User: The target is UPF0102 protein BLM37_03420.

Target sequence: MANISKNIGDVGEDIAARFLESKGYEILEKNFRVRGGEIDLIAKKEEKYFFVEVKFRKNSDFSHPLELFDFRKAKPFMRTFFEYISEKNIDEDDCQIDLIGILPTESGYRIFHKKSVEIDFENLHL

Starting minibinder: MSEVERRFDARAARLAEDAKEQGFSRDEIRARYLAILAEFRPRLRPGPGEDLVWVLIVNNRYVFINIHDPNDPESFVDQLAAALAQ

Predicted starting complex, target first:
């Protein structure tokens, strides 16, 4: 007897990774972690790197992916992002930040893929 | 979820079930899928910079639907046909 929340959480990142692979992305990292932050998926397509936050919603009452990116997570996300690109010597201009939201349906899942999310650096004071 | 989104999900799932039960050819899958898209596409509009994607589970495989992908009719057809070939 599976917990719906646990079931979706375990599967959500796999669905997002498989979705990206179906569109020609190469998955480089899953759950990449540094001290003080993490990024759910890091992917590459052509010459561009994609840093992806994956969010699960339990019901359709919260329908839009923009509601999924929590400001409180922006600072840890960006910290992790900068550490990764520094470590791998990746040009920031070759990077993009995306959100993927996932909702369960009767027949499977509904995915929202919000490309090129802007992060407001003015609110990331350290 | 909106009623339109629930109906689209149900119609796509029904197509996959019918294809499995009746052994639809790729041409039959394509024609029926295009009819579903023609009905729903005007009412299923992504916001700026968004792709709207559904995932069906067919024979324990994911079948992805992205209705605004230029490859969409063929991508769905290929995935569904591959899932059903098992």
């Amino acid at each position: 007897m599976a917990n719906i929340s646990k079931n979706i959480g375990d599967v959500g990142e796999d669905i997002a990774a498989r979705f990206l692979e179906s569109k020609g992305y190469e998955i480089l990292e899953k759950n990449f972690r540094v001290r003080g932050g993490e990024i759910d998926l890091i992917a590459k397509k052509e010459e561009k790197y994609f840093f992806v936050e994956v969010k699960f919603r339990k019901n359709s009452d919260f329908s839009h992916p923009l509601e999924l990116f929590d400001f409180r997570k922006a600072k840890p996300f960006m910290r992790t992002f900068f550490e990764y690109i520094s470590e791998k010597n990746i040009d920031e201009d070759d990077c993009q930040i995306d959100l993927i939201g996932i909702l369960p349906t009767e027949s499977g899942y509904r995915i929202f893929h919000k490309k090129s999310v802007e992060i407001d650096f003015e609110n990331l004071h350290l | 979820m909106s009623e339109v989104e629930r109906r689209f999900d149900a119609r796509a799932a029904r197509l996959a079930e019918d294809a499995k039960e009746q052994g639809f050819s790729r041409d039959e899958i394509r024609a029926r899928y295009l009819a579903i898209l023609a009905e729903f596409r005007p009412r299923l509009r992504p916001g700026p910079g968004e792709d709207l994607v559904w995932v069906l589970i067919v024979n324990n495989r994911y079948v992805f639907i992205n209705i605004h992908d230029p490859n969409d009719p063929e991508s769905f057809v290929d995935q569904l046909a591959a899932a059903l070939a098992q």

All structures and outcomes here are computed predictions, with nothing measured in an assay.

How does the binder edit V53I fare in the first round?

Advisor: V53, on the binder's first strand, rests against target F19 and I111 and pairs backbones with I111. V53I ranks about the same, so the starting sequence remains the working design. Isoleucine keeps those contacts and adds a backbone hydrogen bond to target R110; its extra methyl group seems tolerated.

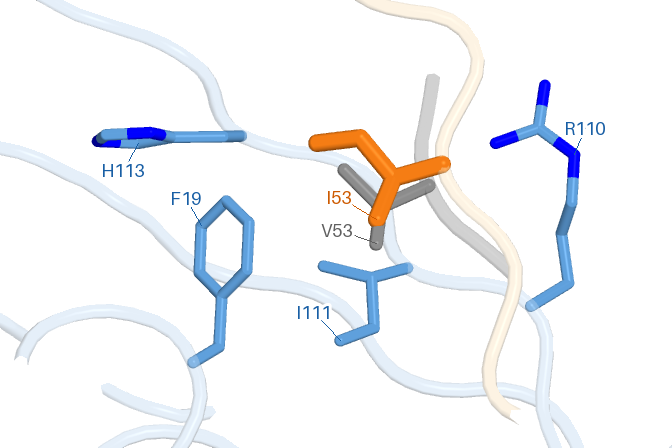
V53I beside target F19, R110, I111 and H113, with the old side chain gray, the new one orange and target residues blue. Throughout, dashed lines are the polar contacts of just the one model drawn; the description keeps to bonds found in a majority of the models.

User: What about I57V?

Advisor: I57 lies against target G108. The ranking holds steady, and I57 stays. Valine touches target Y109 instead, perhaps an even trade.

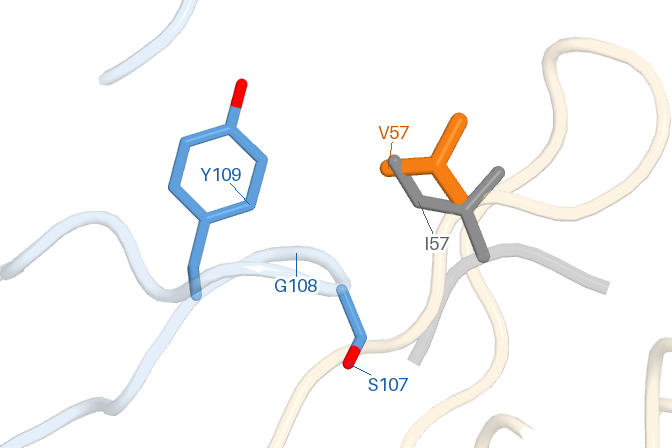
I57V with target S107, G108 and Y109.

User: And E5F?

Advisor: E5, on the binder's first helix, forms a salt bridge with target R110. The calculation has no real preference, so E5 remains. Phenylalanine leans on R110, possibly offsetting the lost charge pair, while binder M1 and D9 lose some packing.

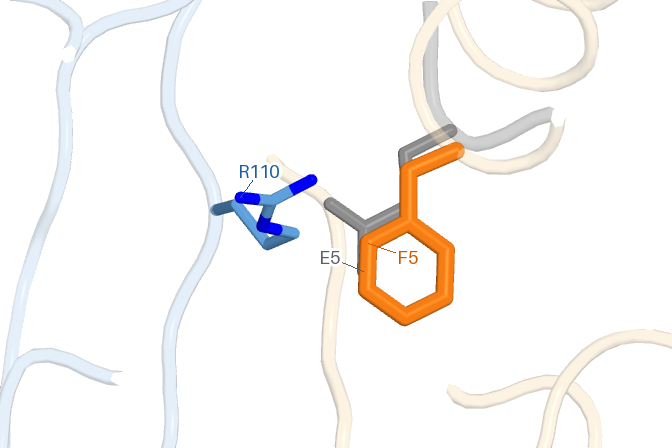
E5F with target R110.

User: What does V53F/F64Q do?

Advisor: V53 touches target F19 and I111; F64, on the binder's second strand, meets both and target R18. The pair ranks lower and is dropped. F53 keeps valine's contacts, but Q64 exchanges its packing for a hydrogen bond to target S22. Lost nonpolar contact may be responsible, though neither edit is isolated.

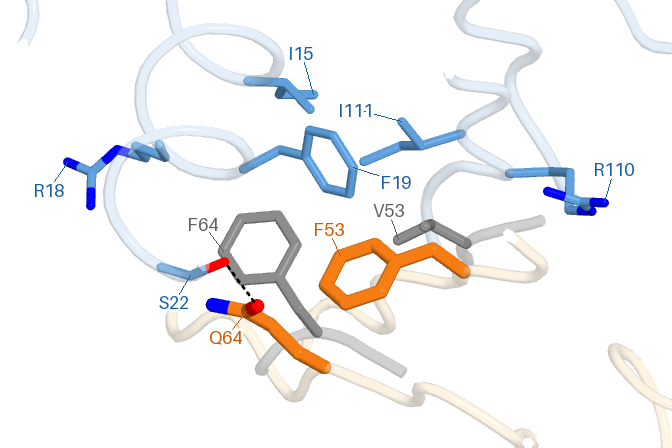
V53F/F64Q with target R18, F19, S22 and I111.

User: How about V55A?

Advisor: V55, on the first strand, pairs backbones with target Y109 and sits against Y109 and I111. V55A ranks higher and becomes the working design. Alanine keeps only the backbone bond, but binder Y62 now reaches target Y109, and binder F64 reaches target S22. A smaller side chain may let these neighbors settle closer.

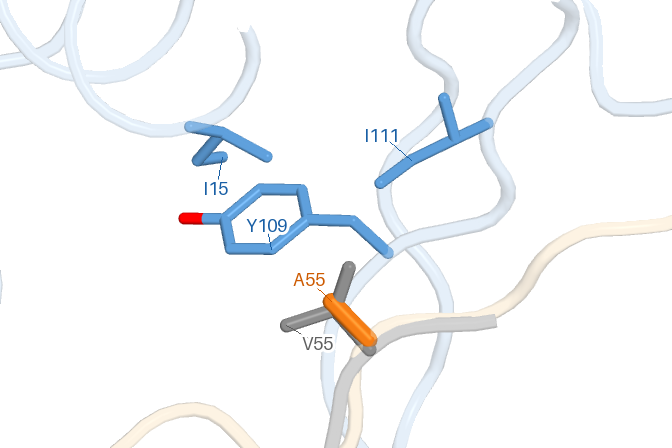
V55A with target I15, Y109 and I111.

User: What happens with D9E/V53I?

Advisor: D9, on the first helix, hydrogen-bonds to target T105 and S107, while V53 contacts target F19, R110 and I111. The calculation favors the pair, and both edits carry forward. E9 bonds to T105 and lies against T105 and S107; I53 keeps valine's contacts. V53I alone was neutral earlier, hinting that glutamate's longer reach helps, but the edits are not separated in this background.

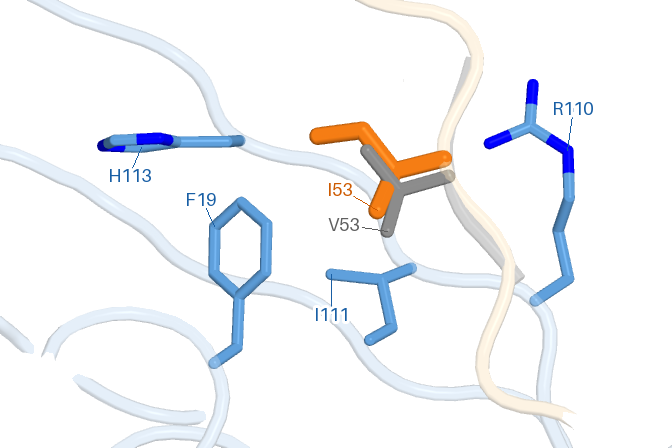
V53I with target F19, R110, I111 and H113.

User: And R61Q?

Advisor: R61, on the second strand, touches the target's M1. The ranking is essentially unchanged, and R61 stays. Glutamine finds no lasting partner, suggesting that this contact matters little.

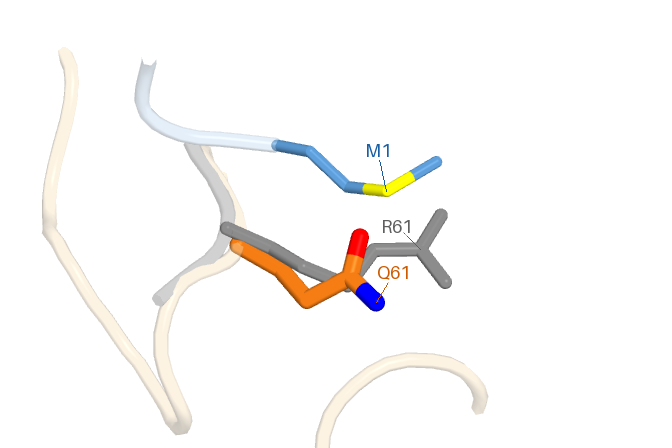
R61Q with target M1.

User: What about E17D?

Advisor: E17, on the first helix, has no stable contact with the target. The edit ranks level with the working design and is not kept. Aspartate makes none either, which probably explains the tie.

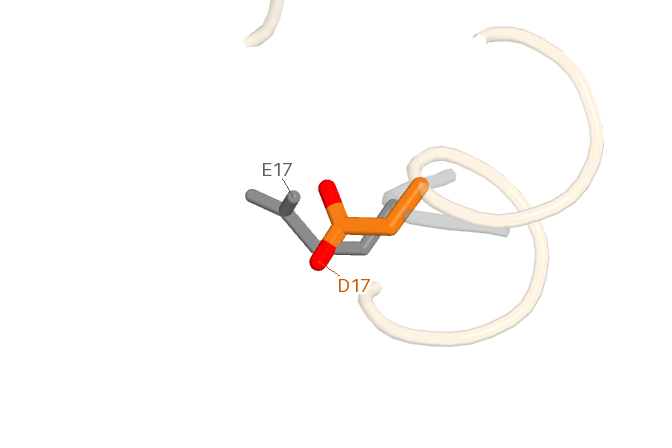
E17D, with no target residue near enough to draw.

User: How does E50N/F64Q fare?

Advisor: Binder loop residue E50 grazes target F112, and F64 covers target R18, F19, S22 and I111. This pair ranks far lower and is discarded. N50 settles against F112; Q64 touches F19 and hydrogen-bonds to S22 but loses R18 and I111. Removing the ring is a plausible cause, though again it comes with another edit.

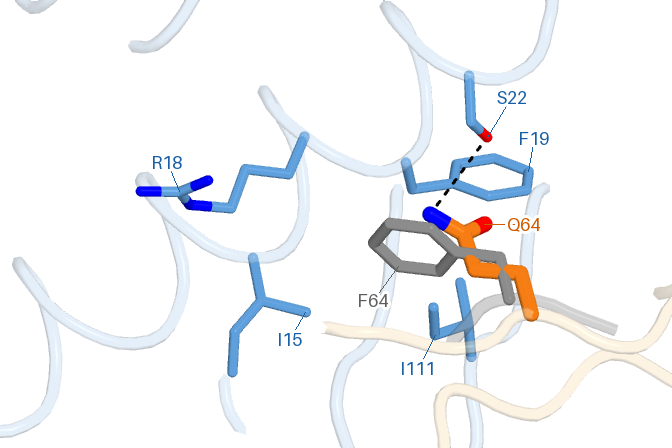
F64Q with target R18, F19, S22 and I111.

User: What does N66D do?

Advisor: N66, on the second strand, only brushes target K23. N66D is favored and joins the working design. Aspartate sits against K23 and forms a salt bridge, so complementary charge is the likely reason. Hydrogen bonds also shift elsewhere, with binder D51 gaining bonds to target R110 and H113.

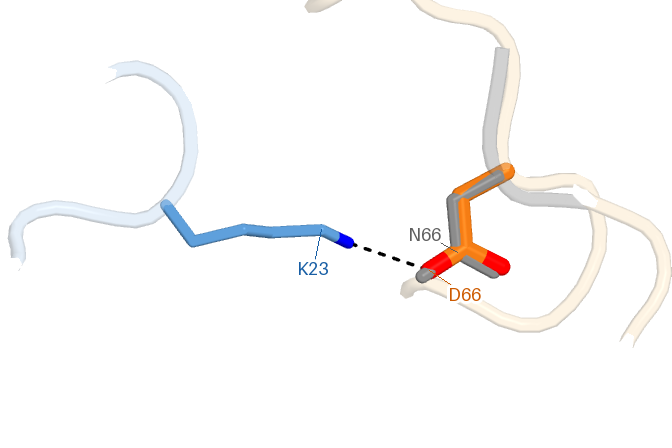
N66D with target K23.

User: And I57N?

Advisor: I57 still rests on target G108. The result is a near tie, so isoleucine stays. Asparagine merely skims target S107, suggesting that packing here contributes little.

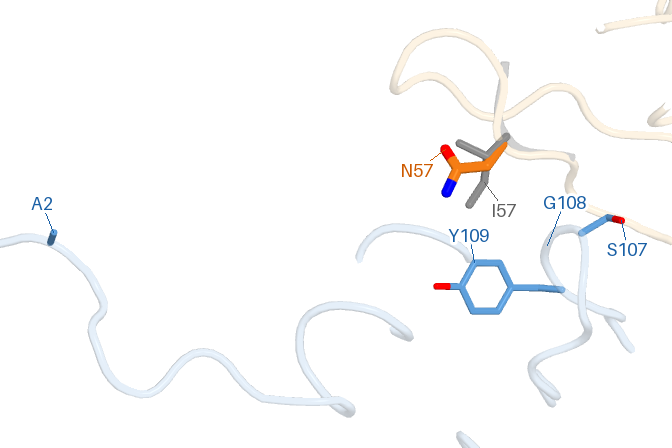
I57N with target A2, S107, G108 and Y109.

User: How about E50L/F64E?

Advisor: E50 now has a salt bridge with target R110, and F64 covers target R18, F19, S22 and I111. The calculation strongly disfavors the pair, which is dropped. No reliable binding arrangement is predicted, so new contacts cannot be read. Losing the salt bridge or placing a charge on a nonpolar patch could each contribute.

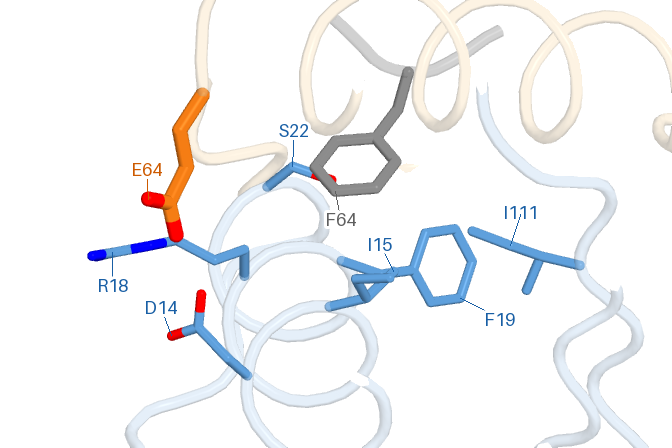
F64E laid onto the earlier design's pose, with target R18, F19, S22 and I111.

User: What happens with E5Q?

Advisor: E5 pairs its charge with target R110. The ranking hardly moves, and E5 is retained. Glutamine hydrogen-bonds to R110, apparently an adequate substitute.

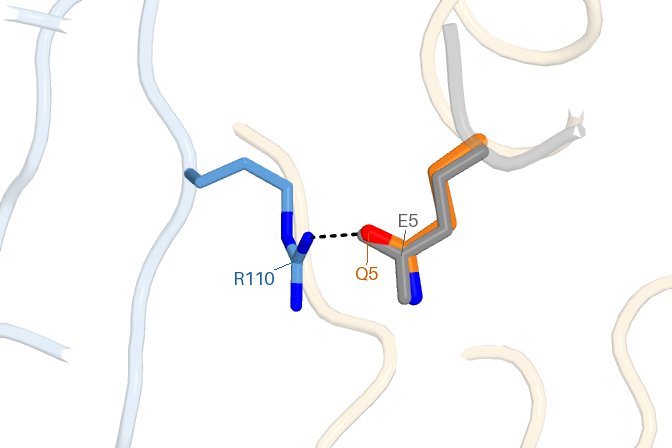
E5Q with target R110.

User: And F64N?

Advisor: F64 lies across target R18, F19 and S22 on a helix and I111 on a strand. F64N ranks far lower, so phenylalanine stays. The variant cannot be placed on the target with confidence. This round isolates the position, and suggests that a small polar group cannot replace the ring spanning helix and strand, consistent with the glutamine and glutamate variants.

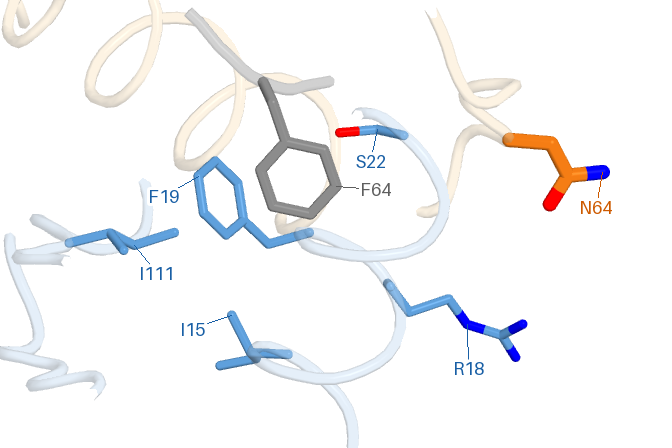
F64N laid onto the earlier design's pose, with target R18, F19, S22 and I111.

User: What about D51A/I53V?

Advisor: Binder loop residue D51 hydrogen-bonds to target R110 and the backbone of H113; I53 meets target F19 and I111. The pair is disfavored and set aside. Alanine loses those bonds and makes only glancing contacts, while valine keeps isoleucine's partners. The lost bonds may explain the drop, but the edits are not tested apart.

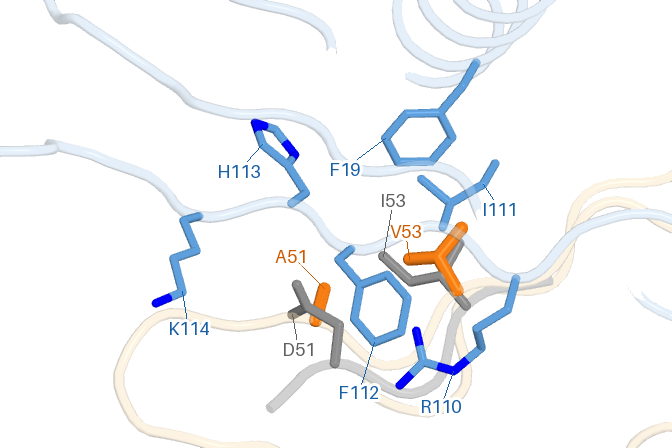
D51A/I53V with target F19, R110, I111 and H113.

User: How does E9R/Y62R fare?

Advisor: E9 contacts target T105 and S107, and Y62, on the second strand, nestles against target I15, R18 and Y109. The variant ranks far below the working design and is not adopted. R9 forms a salt bridge with target E106, and R62 with target D14. However, the T105 hydrogen bond and the packing against R18 and Y109 disappear, as does binder E5's bridge to target R110. The new charge pairs apparently cannot cover these losses, though neither edit can be blamed alone.

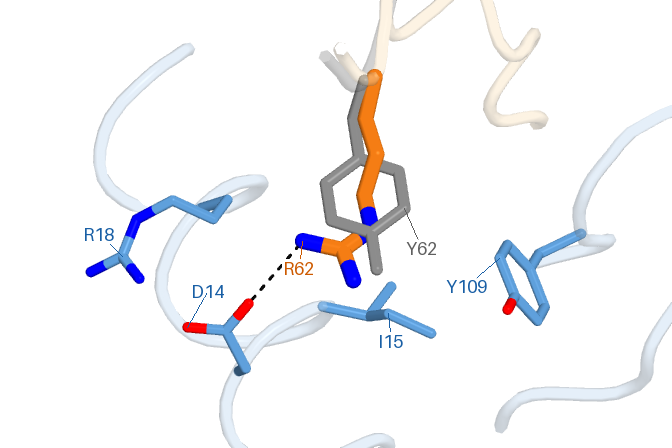
Y62R with target D14, I15, R18 and Y109.

User: And L56V?

Advisor: L56, on the first strand, only grazes target S107. L56V is strongly disfavored, and leucine stays. Valine grazes S107 too, so its own contacts do not explain the result. Binder D51, A55 and I57 lose contacts with target H113, Y109 and G108, respectively, so leucine may help hold the strand in position.

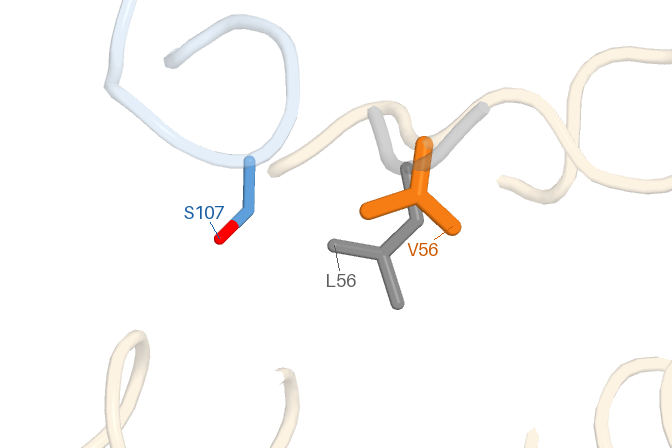
L56V with target S107.

User: Which design ranks highest overall?

Advisor: The design carrying D9E/V53I/V55A/N66D ranks far higher than the start, and its interface is predicted with confidence.

Final sequence: MSEVERRFEARAARLAEDAKEQGFSRDEIRARYLAILAEFRPRLRPGPGEDLIWALIVNNRYVFIDIHDPNDPESFVDQLAAALAQ

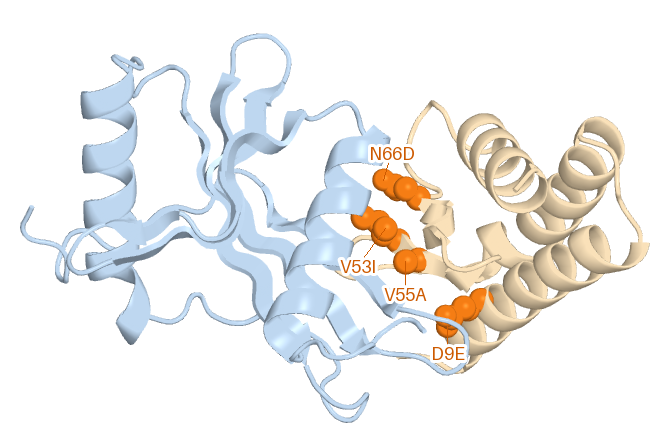
The final complex, with the target pale blue, the binder pale orange and the D9E/V53I/V55A/N66D side chains as orange spheres.

User: What does this target want from a binder?

Advisor: The predictions favor a strand that pairs backbones with target Y109 and I111, with a branched nonpolar side chain at binder position 53 and a small one at 55. Beside it, they favor aromatic rings against the target helix: binder F64 over target R18, F19, S22 and I111, and, less certainly, binder Y62 over target I15, R18 and Y109.

Around that core, the calculation prefers an acidic residue at binder position 66, facing target K23. Binder E9 near target T105 and binder D51 near target H113 also appear useful, although their evidence comes from paired edits. Binder positions 5, 17, 57 and 61 tolerate the replacements tried.

The predictions argue against polar or charged residues at binder position 64, against arginines at 9 and 62 together, and against shortening binder L56 to valine, even though it scarcely meets the target.